# Fitting a nanobody to a bacterial DUF1398 protein

A surface that mixes charged side chains, hydrophobic groups and exposed loop backbone poses a chemical problem: a binder must cover the oily parts while giving a partner to each polar group it shields from water. Here that surface belongs to a bacterial DUF1398 domain-containing protein, and the binder is a nanobody.

Target sequence: MSHAITNLKAALERADAVRPKSDGFPYLAETLRQSGVTRCRMAVPSNAMLYLTGAGPVAVQGTPLVTGMAGVPGFDRRAVIAALRADQAGETTFPEFVQGCWNAGVVWYDVDLDARTCTYFGADGDSYTETYPEVEVRR

Starting nanobody: EVQLVESGGGLVQPGRSLTLSCAASGSISSNIEMGWYRQAPGKQRELVAAIGAKSTYYADSVKGRFTISRDNAKNSIYLQMNSLRPEDTALYYCARFLWRYTGFDYWGQGTQVTVSS

The two are predicted to dock like this:
């Protein structure tokens, strides 16, 4: 078993244990950062997540949204923001959030855990970046 | 550590109904996303339904026939499966999802559903 996989699994379990009832993403992100995660990248059509950690990278494959050939929706900044706000309010499950991102033209997104930014990329060079708040997670 | 135990599977005729249950050990926050996967022989595991704090998700193949629900007092989720078809035959797994992730889930052992004449 990879040390990076064991470390990330433990970090995710700890993040779950400290999770607030709402607006929990900043707490997840800070818990991962304290555990050595520096960046995450989500490839939206494949539903694949890459975690970059001090113990090595970890790839996590979900159920793909696209299985075959599909046109890529155009990047729609207002739709991206709407999907983010719905998810931040707890109004979507993760599969619904990923589908919303795809429908808004997001092909991947990055989380920079040191800068506390999430950047959502379209296929044609468009992107949207927002910062999430700093929070305290006790060790 | 969370453990998940599925039950309620069985052999049923097409058009009939089943209810699957999943009990989680340990304390789970009421806003944790949970769901059901299924895997038929020779096929990839697919997400069937998920339930979050305010929303539910269904795969297109089951929309209108399956309903996911949660009983937080019992630490349990359910899958009501109506109008069952032979293509619903699979091993059904209960899963607990972590936020903004894929693949790092707690899984049960699964419960078999067989739909056959």
């Amino acid at each position: 078993m990879s040390h990076a996989i064991t470390n990330l699994k433990a970090a995710l379990e700890r993040a779950d244990a400290v999770r607030p009832k709402s607006d929990g993403f900043p707490y997840l992100a800070e818990t991962l950062r304290q555990s050595g995660v520096t960046r995450c990248r989500m490839a939206v059509p494949s539903n694949a997540m890459l975690y970059l950690t001090g113990a090595g990278p970890v790839a996590v494959q979900g159920t793909p949204l696209v299985t075959g050939m599909a046109g890529v929706p155009g990047f729609d900044r207002r739709a991206v923001i709407a999907a983010l706000r719905a998810d931040q309010a707890g109004e979507t499950t993760f599969p619904e959030f990923v589908q919303g991102c795809w429908n808004a033209g997001v092909v991947w997104y990055d989380v920079d855990l040191d800068a506390r930014t999430c950047t959502y990329f379209g296929a044609d060079g468009d992107s949207y970046t927002e910062t999430y708040p700093e929070v305290e997670v006790r060790r | 550590e969370v453990q998940l135990v599925e039950s309620g599977g069985g052999l049923v005729q097409p058009g009939r109904s089943l209810t699957l249950s999943c009990a989680a050990s340990g304390s789970i926050s009421s806003n944790i996303e949970m769901g059901w996967y299924r895997q038929a022989p020779g096929k990839q595991r697919e997400l069937v339904a998920a339930i979050g704090a305010k929303s539910t998700y269904y795969a297109d193949s089951v929309k209108g026939r399956f309903t996911i629900s949660r009983d937080n007092a019992k630490n349990s989720i359910y899958l009501q499966m109506n109008s069952l078809r032979p293509e619903d035959t699979a091993l059904y797994y209960c899963a607990r999802f972590l936020w903004r992730y894929t693949g790092f889930d707690y899984w049960g052992q699964g419960t078999q559903v067989t739909v056959s004449s």

All structures and outcomes here come from computation, not from an assay. Residues are numbered sequentially along each chain, without an antibody numbering scheme. Each step edits the working design, the best nanobody so far, and is judged against it.

## Step 1: Asn31 to Leu, Lys54 to Asn

If these edits are applied, predicted binding goes down. In CDR1, Asn31 hydrogen-bonds to target Arg19 and Pro20, while in CDR2, Lys54 reaches the backbone of target Ala89. Leucine has no polar side chain and asparagine is shorter than lysine, so either edit may cost a bond, but the variant cannot be placed reliably. The starting design stays.

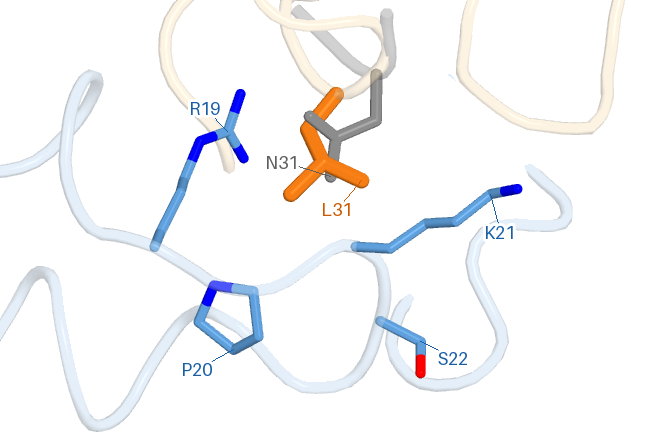
Asn31 to Leu beside target Arg19, Pro20 and Lys21, with the old side chain gray, the new one orange and target residues blue. Each close-up shows one of several predicted models, with close polar atoms joined by dashes; the text follows the consensus of the predictions, so the two can differ.

## Step 2: Glu33 to Ala, Thr56 to His, Trp99 to Ser

Introducing these edits sharply lowers predicted binding. Glu33 hydrogen-bonds to the backbone of target Phe94, and Trp99 in CDR3 lies against target Arg19, Gly24 and Leu28. Thr56 only grazes the surface. No dependable structure emerges, but shrinking two engaged side chains is a plausible cause. The edits are dropped.

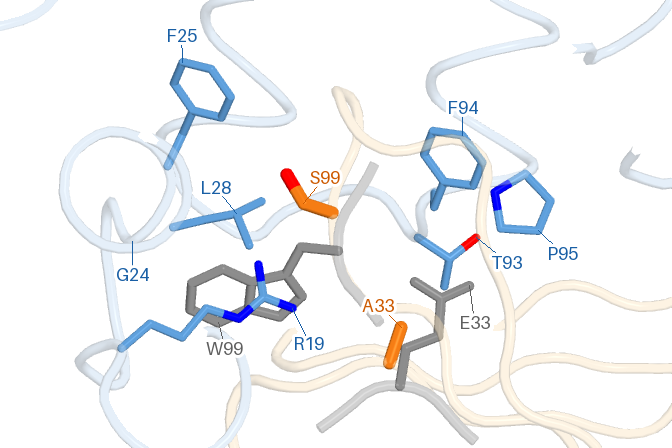
Trp99 to Ser and Glu33 to Ala, with target Arg19, Leu28 and Phe94.

## Step 3: Ile32 to Tyr, Ala50 to Lys, Trp99 to Phe

Carrying these edits, the modelled complex appears less stable than the working design, which stays. Ile32 meets target Asp16, and Ala50 sits against target Pro95. Larger replacements may crowd these spots, while phenylalanine offers less surface than Trp99. The variant's geometry is too uncertain to decide.

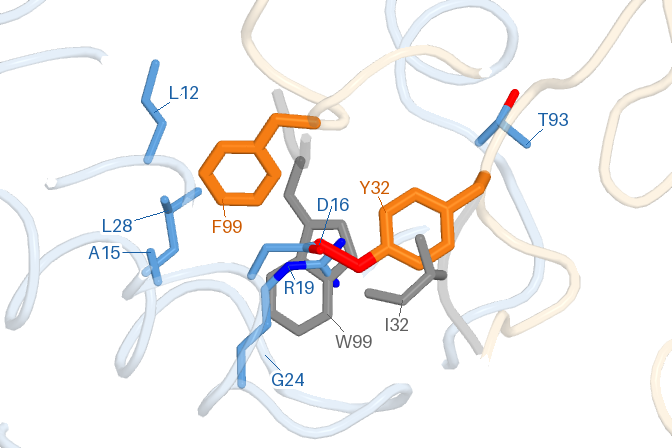
Trp99 to Phe and Ile32 to Tyr, with target Asp16, Arg19 and Leu28.

## Step 4: Gly52 to Asn, Arg100 to Lys, Tyr101 to His

If these edits are made, predicted binding goes up. Gly52 only brushes target Thr93, whereas asparagine hydrogen-bonds to the backbone of target Thr92. Lys100 keeps arginine's salt bridge to target Asp87, gives up packing against target Phe25 and Phe97, and also bonds to that Thr92 backbone. His101 replaces a scarcely engaged tyrosine, resting on target Phe97 and hydrogen-bonding to target Tyr109.

Loop backbone often has unpaired polar groups, so supplying partners probably helps, although no edit can be credited alone. All three enter the working design.

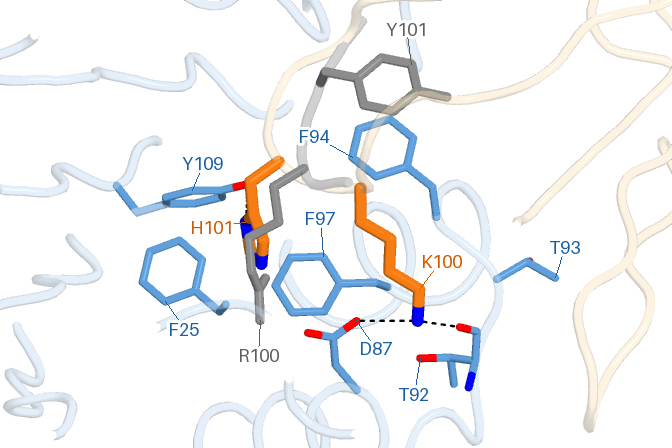
Tyr101 to His and Arg100 to Lys, with target Asp87, Thr92, Phe97 and Tyr109.

## Step 5: Lys54 to Arg, Tyr57 to Phe

Introducing this pair greatly lowers predicted binding. Lys54 bonds to the backbone of target Ala89, and Tyr57 covers target Pro95 and Glu96. Both edits are chemically conservative, and without a trustworthy structure the contacts do not explain so large a loss. Neither is kept.

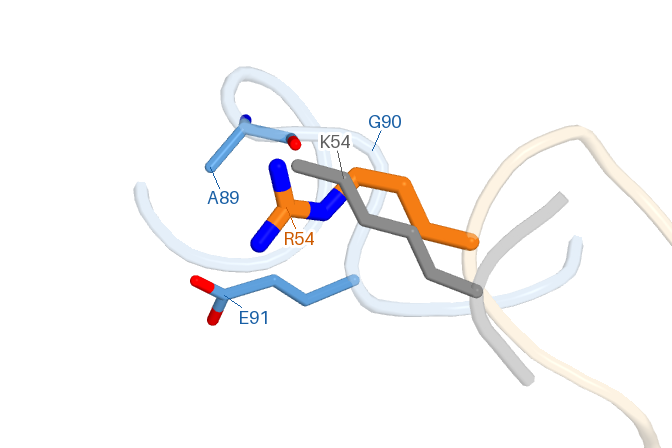
Lys54 to Arg beside target Ala89, Gly90 and Glu91.

## Step 6: Glu33 to Asp, His101 to Ile

With these edits, the modelled complex appears far less stable. Asp33 retains the backbone bond to target Phe94 but no longer packs against that residue. Ile101 touches target Leu28, abandoning histidine's contacts with target Phe97 and Tyr109. Reach at position 33 or hydrogen bonding at 101 may therefore matter. The working design stands.

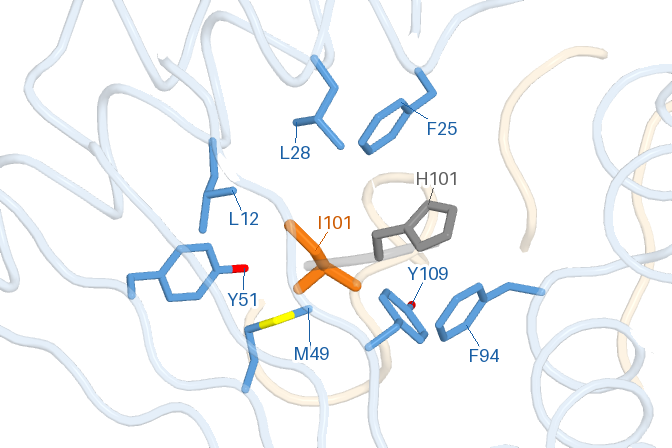
His101 to Ile among target Leu28, Phe94 and Tyr109.

## Step 7: Ile51 to Tyr, Trp99 to Gln

If these edits are applied, predicted binding falls steeply, so both are discarded. Ile51 hardly meets the target, but Trp99 spreads over target Arg19, Phe25 and Leu28. Glutamine probably cannot replace that broad ring, and Tyr51 might disturb the nanobody's own packing. The variant's placement is unresolved.

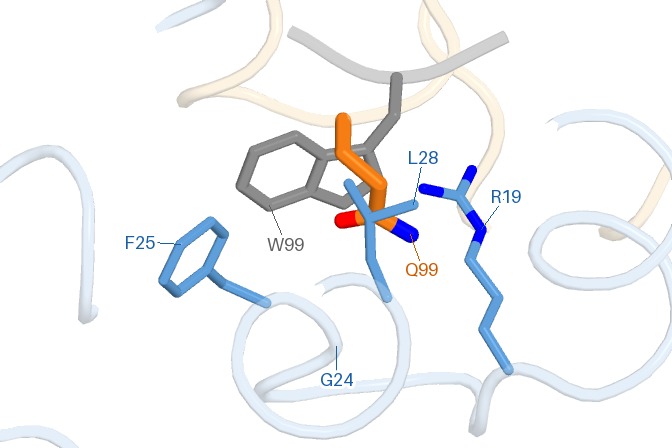
Trp99 to Gln beside target Arg19, Phe25 and Leu28.

## Step 8: Leu98 to Ala, Lys100 to Tyr

Introducing these edits strongly reduces predicted binding. Alanine shortens a side chain that leans on target Glu13, and tyrosine removes the positive charge paired with target Asp87. Either loss could contribute, though no reliable arrangement is available to check. The working design is unchanged.

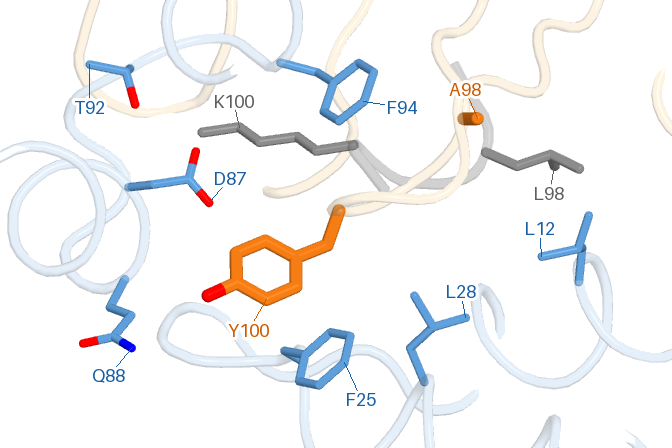
Lys100 to Tyr and Leu98 to Ala, with target Leu12, Asp87 and Phe94.

## Step 9: Phe97 to Pro, Gly103 to Leu

Carrying this pair, the modelled complex appears far more stable than the working design. Gly103 merely skims target Val60, whereas leucine nestles among target Asn47, Ala48, Met49, Val60, Gly62 and Phe94. Elsewhere, binder Trp99 gains target Ala15 and Tyr27, and framework Leu47 gains a backbone bond to target Thr63, while binder Asn31 loses its hydrogen bonds.

Burying a branched hydrocarbon against methionine, valine and phenylalanine is an attractive explanation. However, binder position 97, which has no steady target contact before or after, may contribute if proline restrains CDR3. Both edits are carried forward.

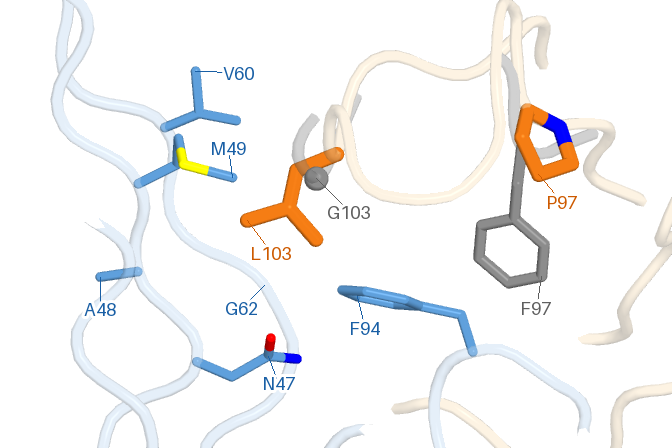
Gly103 to Leu and Phe97 to Pro, with target Met49, Val60 and Phe94.

## Step 10: Thr56 to Tyr, Arg96 to Asp, Tyr106 to His

If these edits are made, predicted binding drops sharply. Thr56 is peripheral, but target Asp16 receives a salt bridge from binder Arg96 and a hydrogen bond from binder Tyr106. Aspartate at 96 would set acid against acid, a plausible penalty, although the new arrangement is uncertain. None is retained.

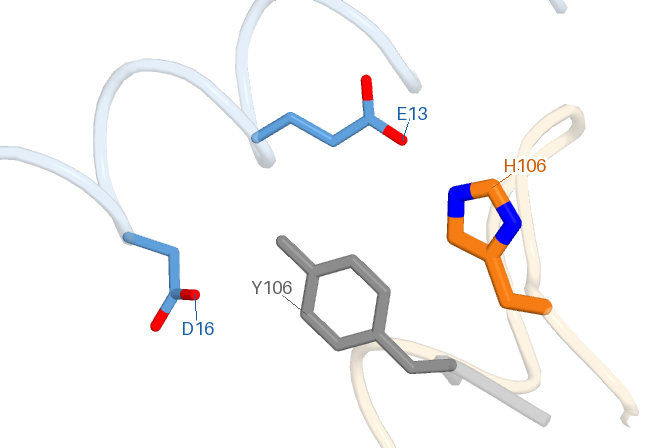
Tyr106 to His near target Glu13 and Asp16, with the variant laid onto the earlier design's pose.

## Step 11: Ile32 to Glu, Arg96 to Ala, Phe104 to Trp

Introducing these edits lowers predicted binding, and they are set aside. Target Asp16 loses both its salt bridge and its bond to binder Tyr106. Trp104 keeps phenylalanine's contacts with target Leu8, Lys9, Leu12 and Val60 but misses target Tyr51, while Glu32 finds no lasting partner. The loss of bonds to Asp16 is a likely contributor.

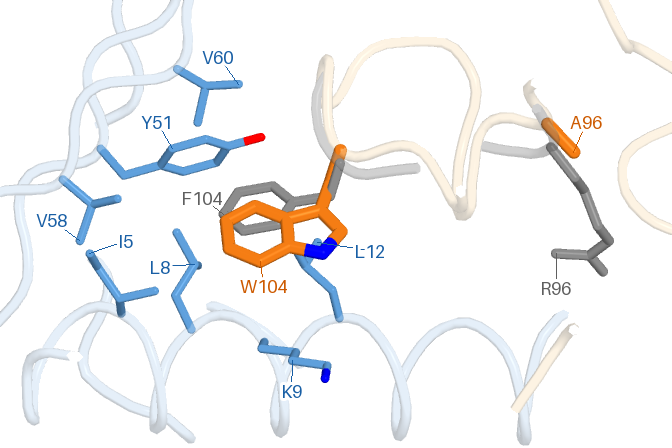
Phe104 to Trp and Arg96 to Ala, with target Leu8, Leu12, Tyr51 and Val60.

## Step 12: Asn52 to Ser, Lys100 to Tyr, Thr102 to Asp

With these edits, the modelled complex appears much less stable. Ser52 loses asparagine's bonds to the backbone of target Gly90 and Thr92. Tyr100 lies against target Leu28 and Phe94 but cannot form the salt bridge to target Asp87. Thr102 had contacted target Leu12, Leu28 and Tyr51, whereas aspartate bonds to target Thr63. The nanobody also shifts, making the causes hard to separate. The edits are dropped.

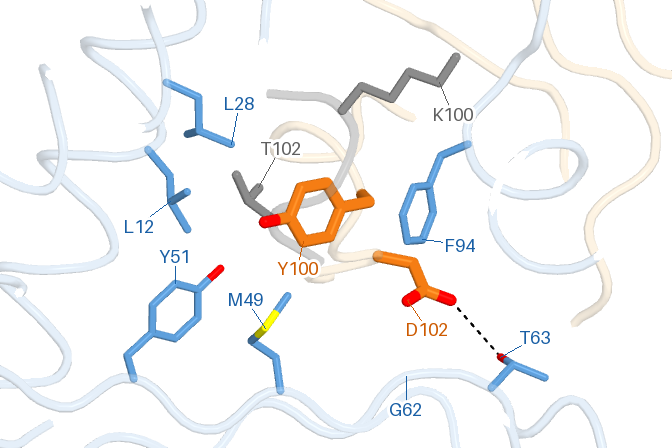
Lys100 to Tyr and Thr102 to Asp, with target Leu28, Thr63 and Phe94.

## Step 13: Pro97 to Leu, Lys100 to His, Leu103 to Gly

If these edits are applied, predicted binding goes far down. Histidine, being mostly neutral, is probably a poorer partner for target Asp87, glycine strips away the side chain covering target Met49 and Val60, and replacing proline may loosen CDR3. No credible structure distinguishes these possibilities. The working design stays.

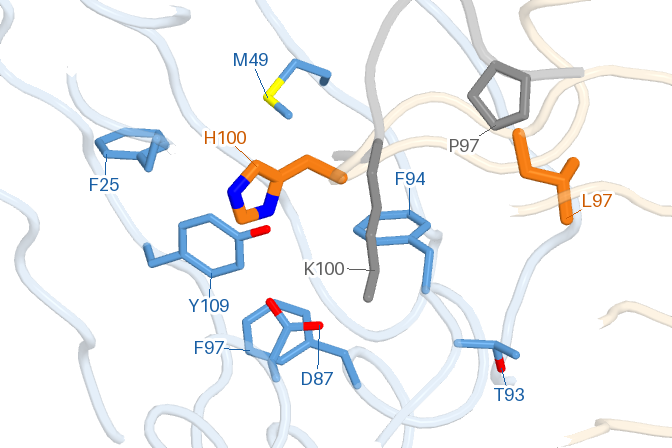
Lys100 to His and Pro97 to Leu, laid onto the earlier design's pose, with target Asp87 and Phe94.

## Step 14: Asn31 to Ser, Lys54 to Arg, Leu103 to Gly

Introducing these edits greatly weakens predicted binding, so none is kept. Asn31 has no stable target contact by now, which casts suspicion on the lost Leu103 packing and on arginine beside target Ala89. Each appeared in an earlier large loss, but never alone, and this variant cannot be positioned with confidence.

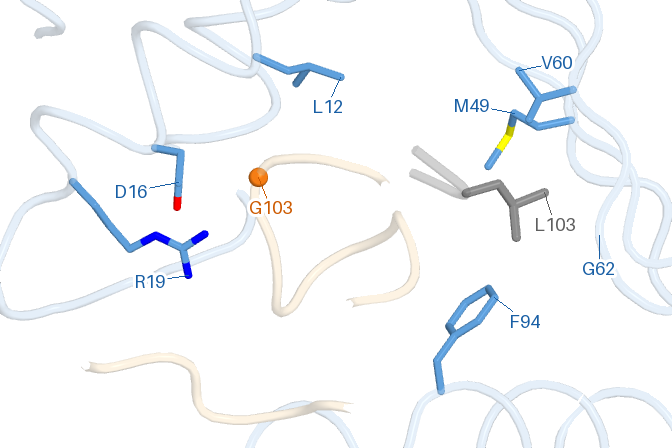
Leu103 to Gly near target Met49, Val60 and Phe94, laid onto the earlier design's pose.

## Step 15: His101 to Val, Leu103 to Tyr

Carrying this pair, the modelled complex appears far less stable. In the working design, His101 now bonds to target Asp87 and touches target Phe94 and Phe97, whereas valine meets target Leu12 and Tyr51. Tyr103 leaves leucine's site for target Lys9, suggesting that its longer, polar-tipped ring fits there poorly. Both edits are discarded.

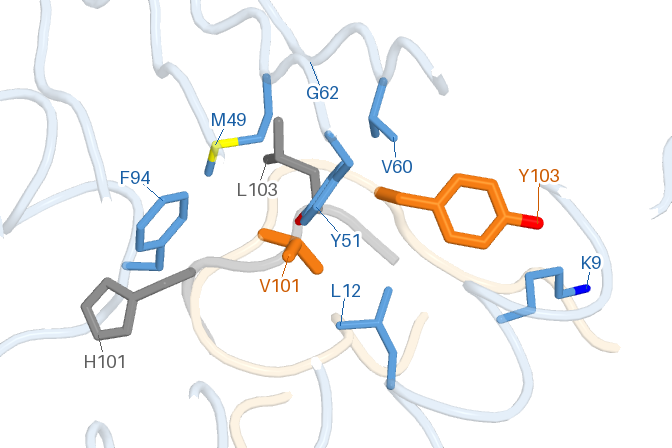
Leu103 to Tyr and His101 to Val, with target Lys9, Leu12, Met49 and Tyr51.

## Step 16: Arg96 to Lys, Leu103 to Tyr, Phe104 to Ser

If these edits are made, predicted binding goes down. Lys96 preserves the salt bridge to target Asp16, but Tyr103 holds no steady contact, and Ser104 trades phenylalanine's broad packing for a glancing touch on target Glu13. A new salt bridge from binder Asp105 to target Lys9 apparently cannot compensate. The working design stands.

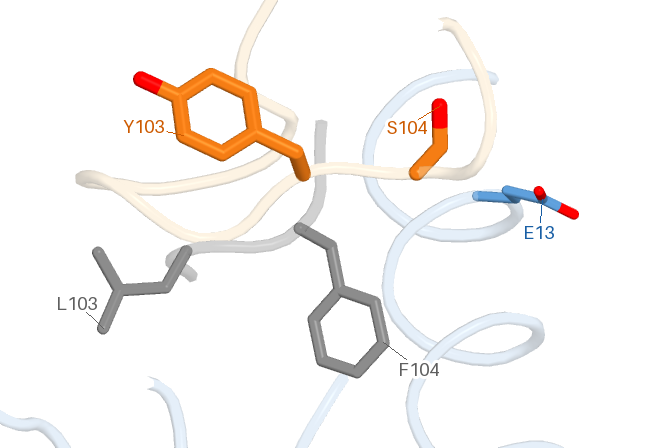
Leu103 to Tyr and Phe104 to Ser near target Glu13, with the old binder laid onto the new pose.

## What this target wants from a binder

The best design comes from step 9 and is predicted to bind far better than the start, with a confidently modelled interface. It carries Gly52 to Asn, Phe97 to Pro, Arg100 to Lys, Tyr101 to His and Gly103 to Leu.

Final nanobody: EVQLVESGGGLVQPGRSLTLSCAASGSISSNIEMGWYRQAPGKQRELVAAINAKSTYYADSVKGRFTISRDNAKNSIYLQMNSLRPEDTALYYCARPLWKHTLFDYWGQGTQVTVSS

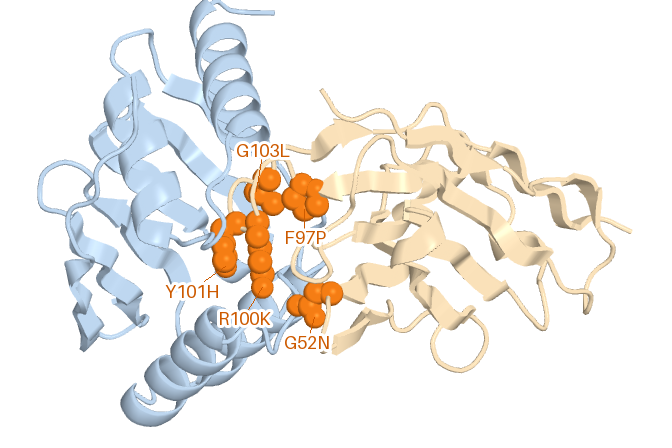
The final complex, with the target pale blue, the binder pale orange and side chains that differ from the start as orange spheres.

The predictions favor a hydrophobic CDR3 surface: Trp99 against target Tyr27 and Leu28, Leu103 against target Met49, Val60 and Phe94, and Phe104 against target Leu8 and Leu12, perhaps supported by binder Pro97.

Around it, they favor positive side chains at binder positions 96 and 100, facing target Asp16 and Asp87, and a ring capable of hydrogen bonding, as in His101. Binder Glu33, Asn52 and Lys54 supply partners for the target backbone between Ala89 and Phe94.

They disfavor shrinking Trp99, putting glycine or tyrosine at 103, and removing either positive charge. Because the edits always come in groups, each of these single-position preferences remains an inference.